Q: The target is U6 snRNA-associated Sm-like protein LSm6, from Euacanthomorphacea: MSLRKQTPSDFLKQIIGRPVVVKLNSGVDYRGVLACLDGYMNIAIEQTEEYVNGQLKNKYGDAFLRGNNVLYISTQKRKV

The starting nanobody binder, numbered sequentially, is: QVQLVESGGGLVQPGGRLRLSCAASGFTFSSNYMQWYRQSPGTERELVAAINKSGSVTDYGDSVKGRFTISRDNAKTTVYLEMNSLKPEDTATYYCSANIRADQYWGRGTQVTVSS

Modelled complex:
Amino acid sequence: MSLRKQTPSDFLKQIIGRPVVVKLNSGVDYRGVLACLDGYMNIAIEQTEEYVNGQLKNKYGDAFLRGNNVLYISTQKRKV
Amino acid sequence: QVQLVESGGGLVQPGGRLRLSCAASGFTFSSNYMQWYRQSPGTERELVAAINKSGSVTDYGDSVKGRFTISRDNAKTTVYLEMNSLKPEDTATYYCSANIRADQYWGRGTQVTVSS
Repeated sequence: MSLRKQTPSDFLKQIIGRPVVVKLNSGVDYRGVLACLDGYMNIAIEQTEEYVNGQLKNKYGDAFLRGNNVLYISTQKRKV
Repeated sequence: QVQLVESGGGLVQPGGRLRLSCAASGFTFSSNYMQWYRQSPGTERELVAAINKSGSVTDYGDSVKGRFTISRDNAKTTVYLEMNSLKPEDTATYYCSANIRADQYWGRGTQVTVSS
């Protein structure tokens, strides 16, 4: 029996440390390196960039995003 | 042998303050994000605060923002929660947590009771 603490799906565990795009329910995108997940889909991203309507609006170092605001997470395959 | 040991809980009056500590061992503390959660009877655990590896970035649950402060001392492998302006609704068991390689680890918890 595993830890039973709403851990992330196997997909999300496999992509920790990789570049991702996190789409929020608001339509905002965060791009960066996935650093941490908890059992409630709260996530930490490093080297974070915020995009709104395809335009870079902010750069952050580390950022925390709450799982209830996340629409999806995907791997980032883009070059700049 | 990941170990997380919380301390500093107790009974306090509304408006009071407490400082919780979580002593950590069995993993590379400075390489891991740390969190505090809490749980009242009949409710799910909720995130209270989170802190990055260096301690430079923090996040808080809406109900505690502005009243609670998370911090860490990587040399002492300890994470703290400073709780100010405590309210009866802050009454809960408080848990220290770490996510190590996608697995979440928990301490045994420390009770905080805010009662007039």

A: Every structure and change in binding here is computed, not measured.

Q: The first mutant has leucine in place of the binder's Ala102, a CDR3 residue touching target Lys13. Is it affinity-enhancing, affinity-reducing or neutral?

A: Affinity-reducing, by prediction. Leucine adds target Ile16, and binder Gln104 meets target Asp38, but these gains don't explain the decline. The starting design stays the parent, which changes only when a mutant improves on it.

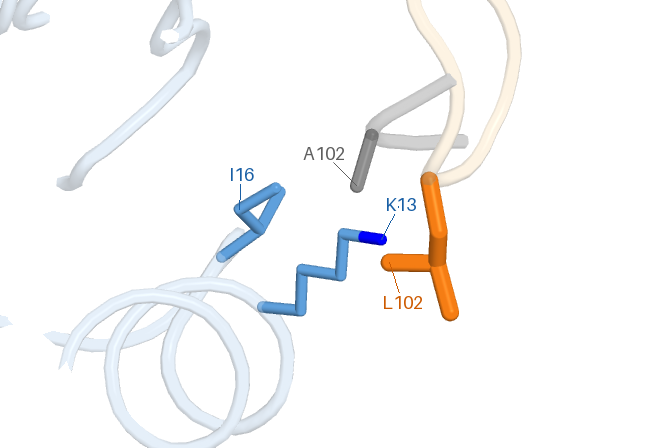
Leucine (orange) in place of Ala102 (gray), with target Lys13 and Ile16 (blue). Dashes in these pictures mark polar contacts in a single prediction; the text counts only contacts that most of the models share.

Q: Binder Tyr33 in CDR1 lies against target Ala35, Cys36, Ala44 and Phe64, and hydrogen-bonds to Glu46 and Asp62. Which way does phenylalanine push binding?

A: Predicted binding stays put. The ring touches the same residues without the hydrogen bonds, suggesting the hydroxyl is dispensable.

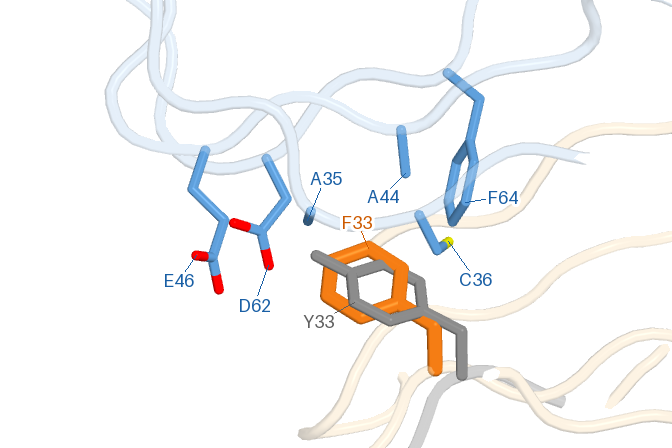
Phenylalanine in place of Tyr33, with target residues including Cys36 and Phe64.

Q: Does valine in place of the binder's Ile51, which grazes target Phe64 from CDR2, help or hurt?

A: Neither, in the prediction. Valine is equally peripheral, so losing a carbon probably matters little.

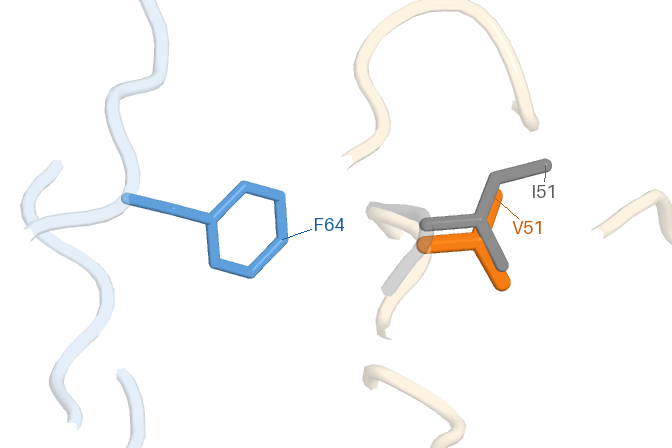
Valine in place of Ile51, with target Phe64.

Q: Binder Gln35 in CDR1 only brushes target Cys36. How would phenylalanine fare there?

A: Likely better than the parent. The ring settles against Cys36, which binder Asn99 lets go, and binder Lys65 leaves the like-charged target Arg66. A nonpolar ring plausibly covers cysteine better than an amide does. This mutant becomes the parent.

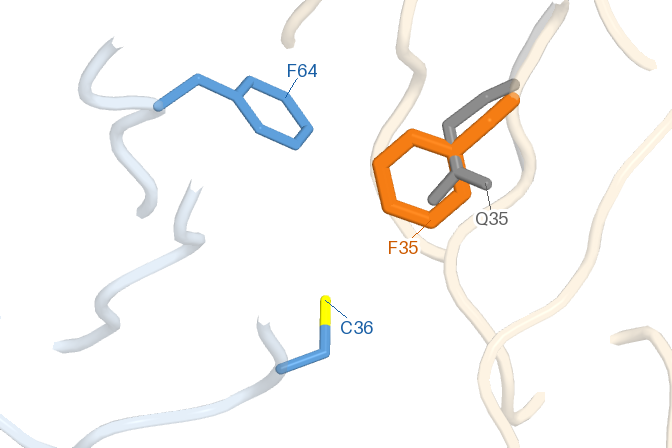
Phenylalanine in place of Gln35, with target Cys36 and Phe64.

Q: Binder Asn99 in CDR3 hydrogen-bonds to the backbone of target Leu37. True or false: aspartate there binds about equally?

A: False; it is predicted to bind worse. It keeps that bond and touches target Cys36, but a negative charge near target Asp38 may be unwelcome.

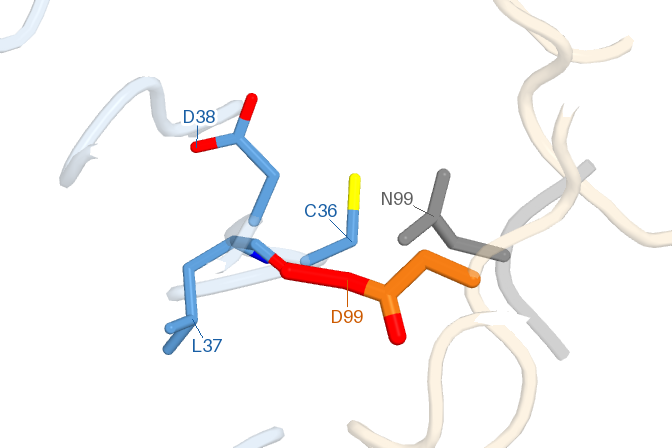
Aspartate in place of Asn99, with target Cys36, Leu37 and Asp38.

Q: Does threonine in place of the binder's Phe35, which rests on target Cys36, enhance affinity?

A: No, predicted affinity is diminished. Threonine seems too short to keep a steady contact. Binder Leu47 also loses target Asn42, and binder Lys65 returns toward target Arg66.

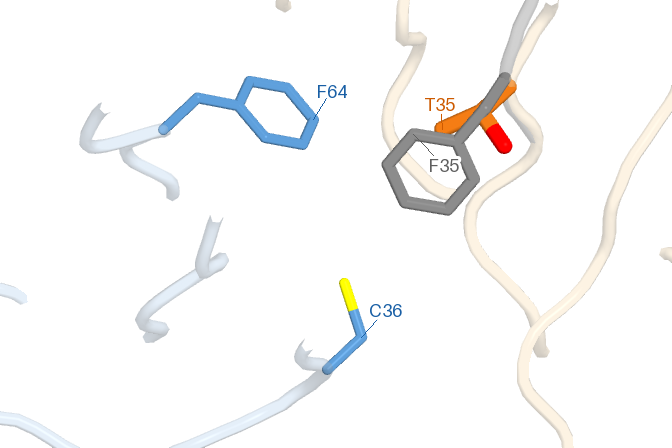
Threonine in place of Phe35, with target Cys36 and Phe64.

Q: Binder Ala50 in CDR2 sits against target Phe64. How would you classify a valine substitution?

A: Neutral, as modelled. Valine keeps the contact, so there is apparently room for a little more bulk, but no reward.

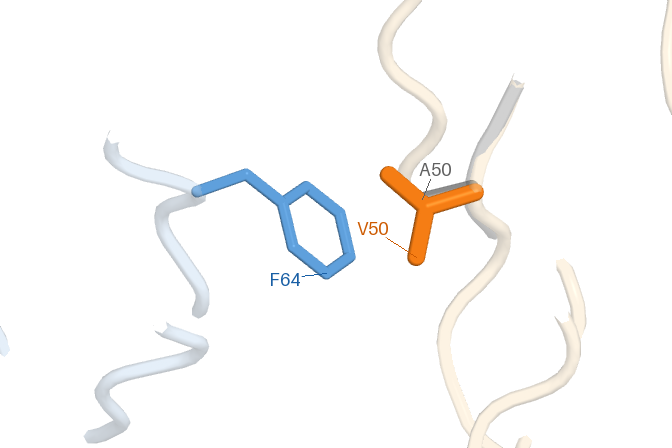
Valine in place of Ala50, with target Phe64.

Q: Binder Arg101 in CDR3 has no lasting target contact. Where does histidine move binding?

A: Nowhere, by prediction. Histidine doesn't engage the target either, which probably explains the tolerance.

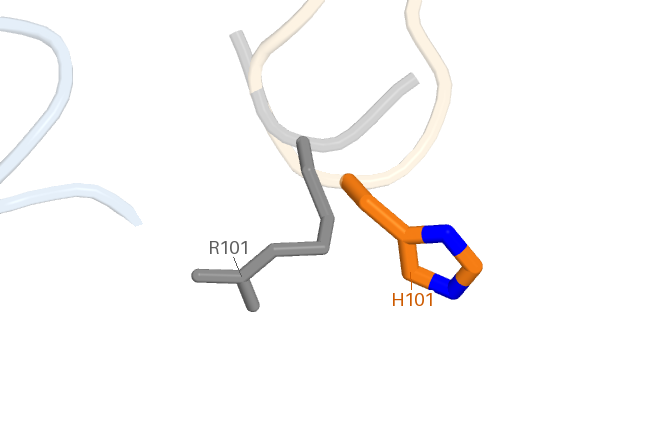
Histidine in place of Arg101, with no target residue close enough to draw.

Q: Does serine in place of the binder's Thr58, which skims target Phe64 from CDR2, hurt or help?

A: Neither is expected. Serine skims it too, so the missing methyl seems unimportant.

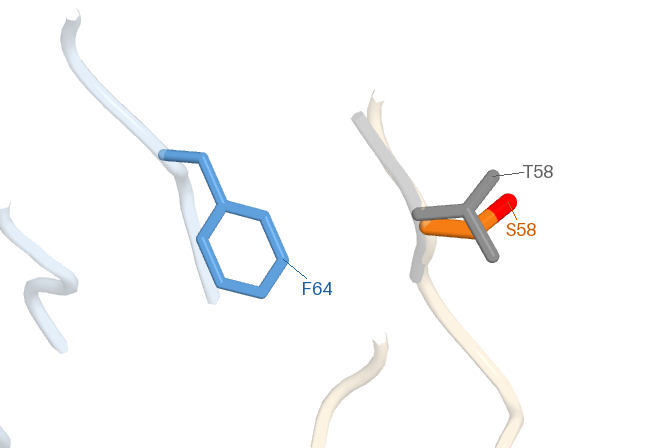
Serine in place of Thr58, with target Phe64.

Q: Binder Asn52 in CDR2 touches and hydrogen-bonds to target Asp62. How would glutamine fare?

A: Likely far worse than the parent. No reliable bound arrangement emerges, so the contacts are unknown. Perhaps the extra methylene carries the amide past its partner.

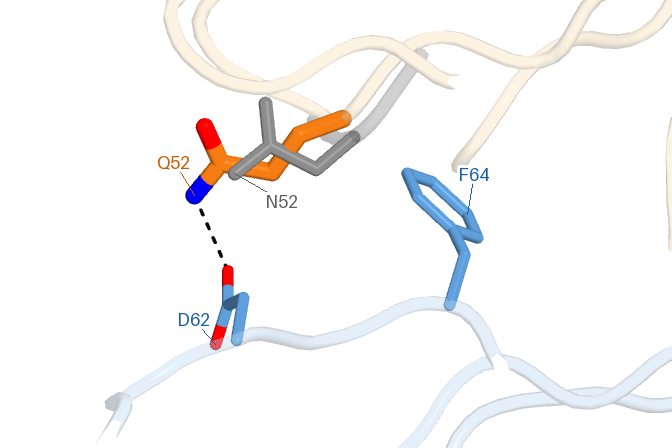
Glutamine in place of Asn52, with target Asp62 and Phe64.

Q: Take phenylalanine in place of the binder's Tyr33 again, now alongside Phe35. The tyrosine still covers the target patch around Cys36 and hydrogen-bonds to Glu46 and Asp62. Is it true that mutant and parent bind about equally?

A: False; the mutant is predicted to bind better and becomes the parent. The ring keeps its neighbours without the hydrogen bonds, while binder Glu44 reaches target Tyr40 and binder Asn99 regains target Cys36. This substitution was neutral earlier, so its benefit appears to depend on Phe35.

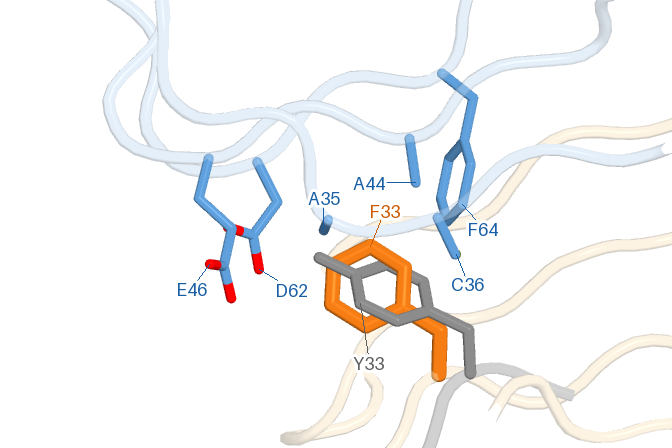
Phenylalanine in place of Tyr33, with target residues including Glu46 and Asp62.

Q: Binder Phe33 now spans target Ala35, Cys36, Ala44, Glu46, Asp62 and Phe64. Does glutamine there enhance affinity?

A: No, predicted affinity is greatly diminished, and the complex cannot be modelled with confidence. A flexible amide is probably a poor substitute for a broad ring on this partly nonpolar patch.

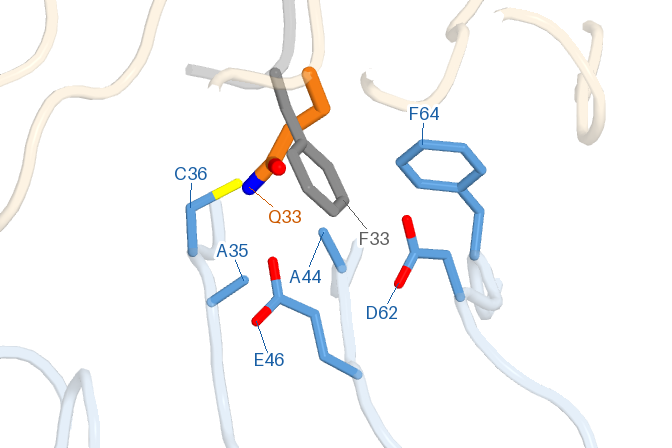
Glutamine in place of Phe33, with target residues including Cys36 and Phe64.

Q: Binder Gln104 in CDR3 lightly touches target Asp38. How does methionine there classify?

A: As affinity-reducing, in the prediction. Methionine makes fuller contact with Asp38, but a nonpolar group may deprive the carboxylate of water without offering a hydrogen bond.

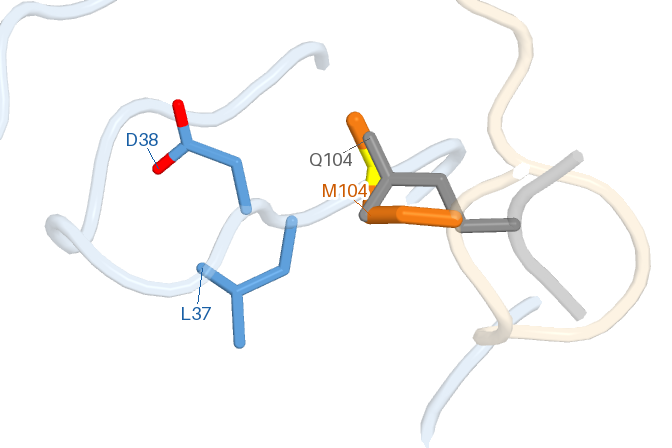
Methionine in place of Gln104, with target Leu37 and Asp38.

Q: Binder Asp59 in CDR2 leans on target Phe64. In which direction does glycine push binding?

A: Sharply downward, as computed. Glycine hardly reaches Phe64, and binder Phe33, Tyr60 and Ala102 lose target Cys36, Arg66 and Lys13, respectively. Removing the side chain may loosen the strand and shift the whole binder.

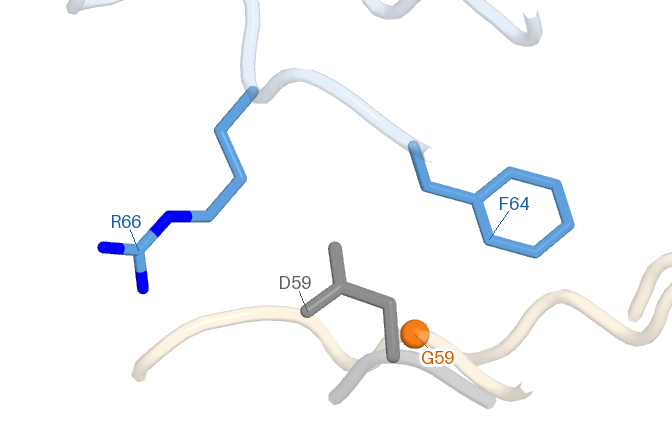
Glycine in place of Asp59, with target Phe64 and Arg66.

Q: Binder Asn99 touches target Cys36 and hydrogen-bonds to the Leu37 backbone. Does phenylalanine there hurt or help?

A: It is predicted to help greatly, making this mutant the parent. The ring gives up the hydrogen bond and lies across target Cys36, Leu37 and Asp38. Binder Leu47 gains contact and a backbone hydrogen bond with target Arg66, and binder Ala102 reaches target Ile16. Broad, uncharged coverage seems worth more here than the polar bond.

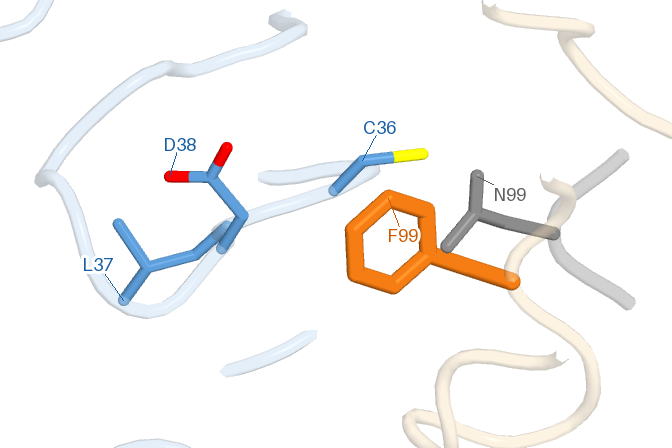
Phenylalanine in place of Asn99, with target Cys36, Leu37 and Asp38.

Q: How would threonine fare in place of the binder's Phe33, which covers target Ala35, Cys36, Ala44, Glu46, Asp62 and Phe64?

A: Likely far worse than the parent. Threonine retains only Cys36 and Phe64, while binder Phe35 loses target Phe64 and binder Leu47 releases target Arg66. The ring at 33 probably helps seat the rest of the interface.

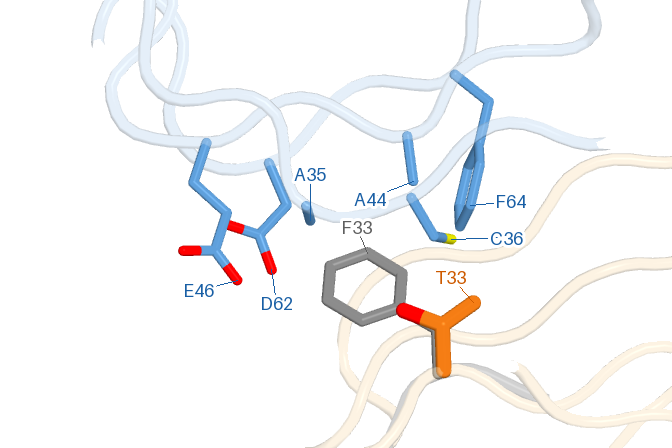
Threonine in place of Phe33, with target residues including Cys36 and Phe64.

Q: In this parent, binder Asp59 touches target Phe64 and forms a salt bridge with Arg66. True or false: serine there binds about equally?

A: True, by prediction. Serine keeps Phe64, though the salt bridge goes and binder Leu47 no longer rests against target Arg66. Set beside glycine, this suggests that having a side chain matters more than its charge.

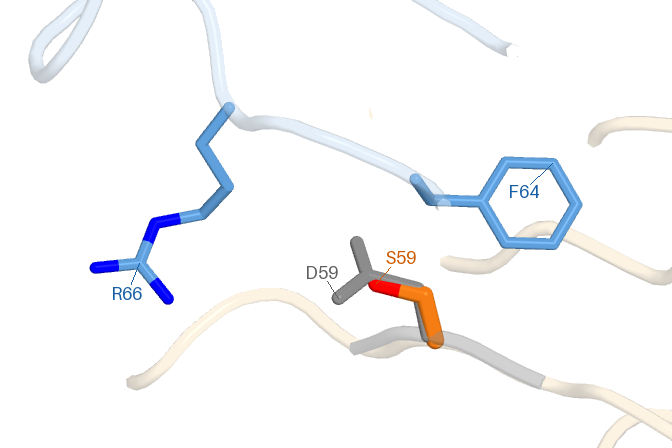
Serine in place of Asp59, with target Phe64 and Arg66.

Q: Does isoleucine in place of the binder's Ala50, against target Phe64, enhance affinity?

A: No, modelled affinity falls steeply. Isoleucine still touches Phe64, but binder Phe35 loses it, and binder Leu47 and Asp59 lose their bonds to target Arg66. The bulk may wedge the surfaces apart, although the tolerated valine belonged to an earlier parent.

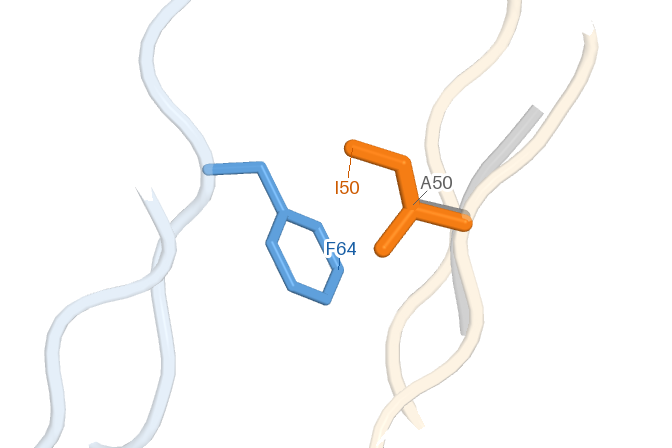
Isoleucine in place of Ala50, with target Phe64.

Q: How would you classify leucine in place of the binder's Gln104, at the fringe of target Asp38?

A: Affinity-reducing, as predicted. Leucine presses on Asp38, and binder Phe99 trades that residue for target Ile16 and Ala35. Binder Glu44 gains a hydrogen bond to target Tyr40, but binder Phe35 loses target Phe64. As with methionine, a greasy side chain seems ill suited to this acid.

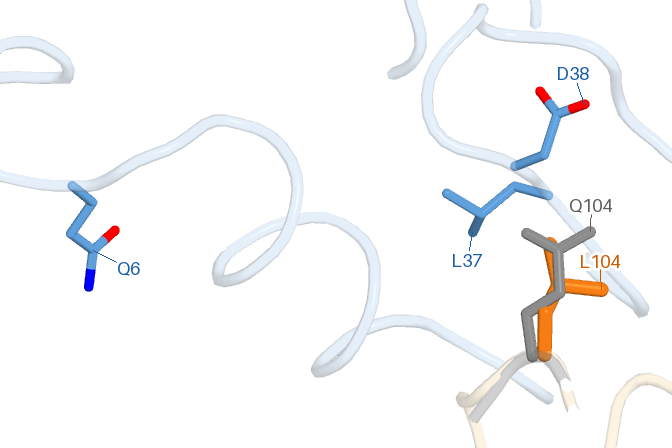
Leucine in place of Gln104, with target Gln6, Leu37 and Asp38.

Q: Which design is best overall?

A: The one with phenylalanine in place of Tyr33, Gln35 and Asn99. Its interface is confidently modelled, and it is predicted to bind far better than the starting design: QVQLVESGGGLVQPGGRLRLSCAASGFTFSSNFMFWYRQSPGTERELVAAINKSGSVTDYGDSVKGRFTISRDNAKTTVYLEMNSLKPEDTATYYCSAFIRADQYWGRGTQVTVSS

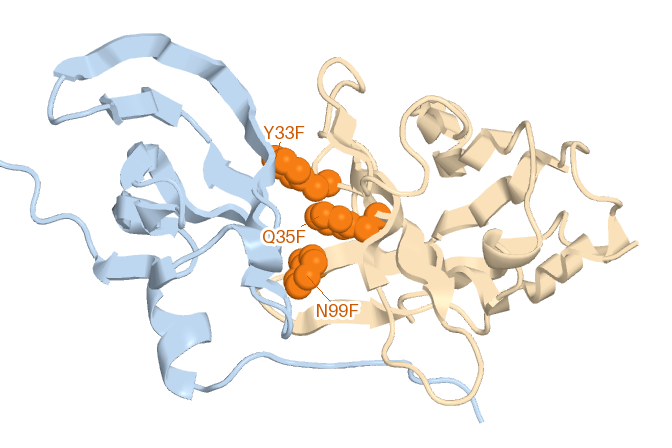
The final complex, with the target pale blue, the binder pale orange and the changed side chains as orange spheres.

Q: What does this target want from a binder?

A: The predictions favor aromatic rings at binder positions 33, 35 and 99, covering the target strands around Cys36 and Phe64. Near target Phe64 and Asp62, they favor a small residue at binder position 50, asparagine at 52, and a short side chain such as aspartate or serine at 59.

Around that core, binder Tyr37 hydrogen-bonds to target Asp38, and binder Leu47 meets target Asn42 and Arg66. Binder Lys53 and Asp103 form salt bridges with target Glu46 and Lys13, respectively. These positions were not varied, so their importance is uncertain. Binder positions 51, 58 and 101 tolerate the modest substitutions tried.

In the binder, the predictions argue against replacing the rings at 33 or 35 with polar nonaromatic residues, adding an acid at 99, lengthening Asn52, or putting glycine at 59. They also disfavor bulky nonpolar side chains at 50, 102 and 104, even where these add contact.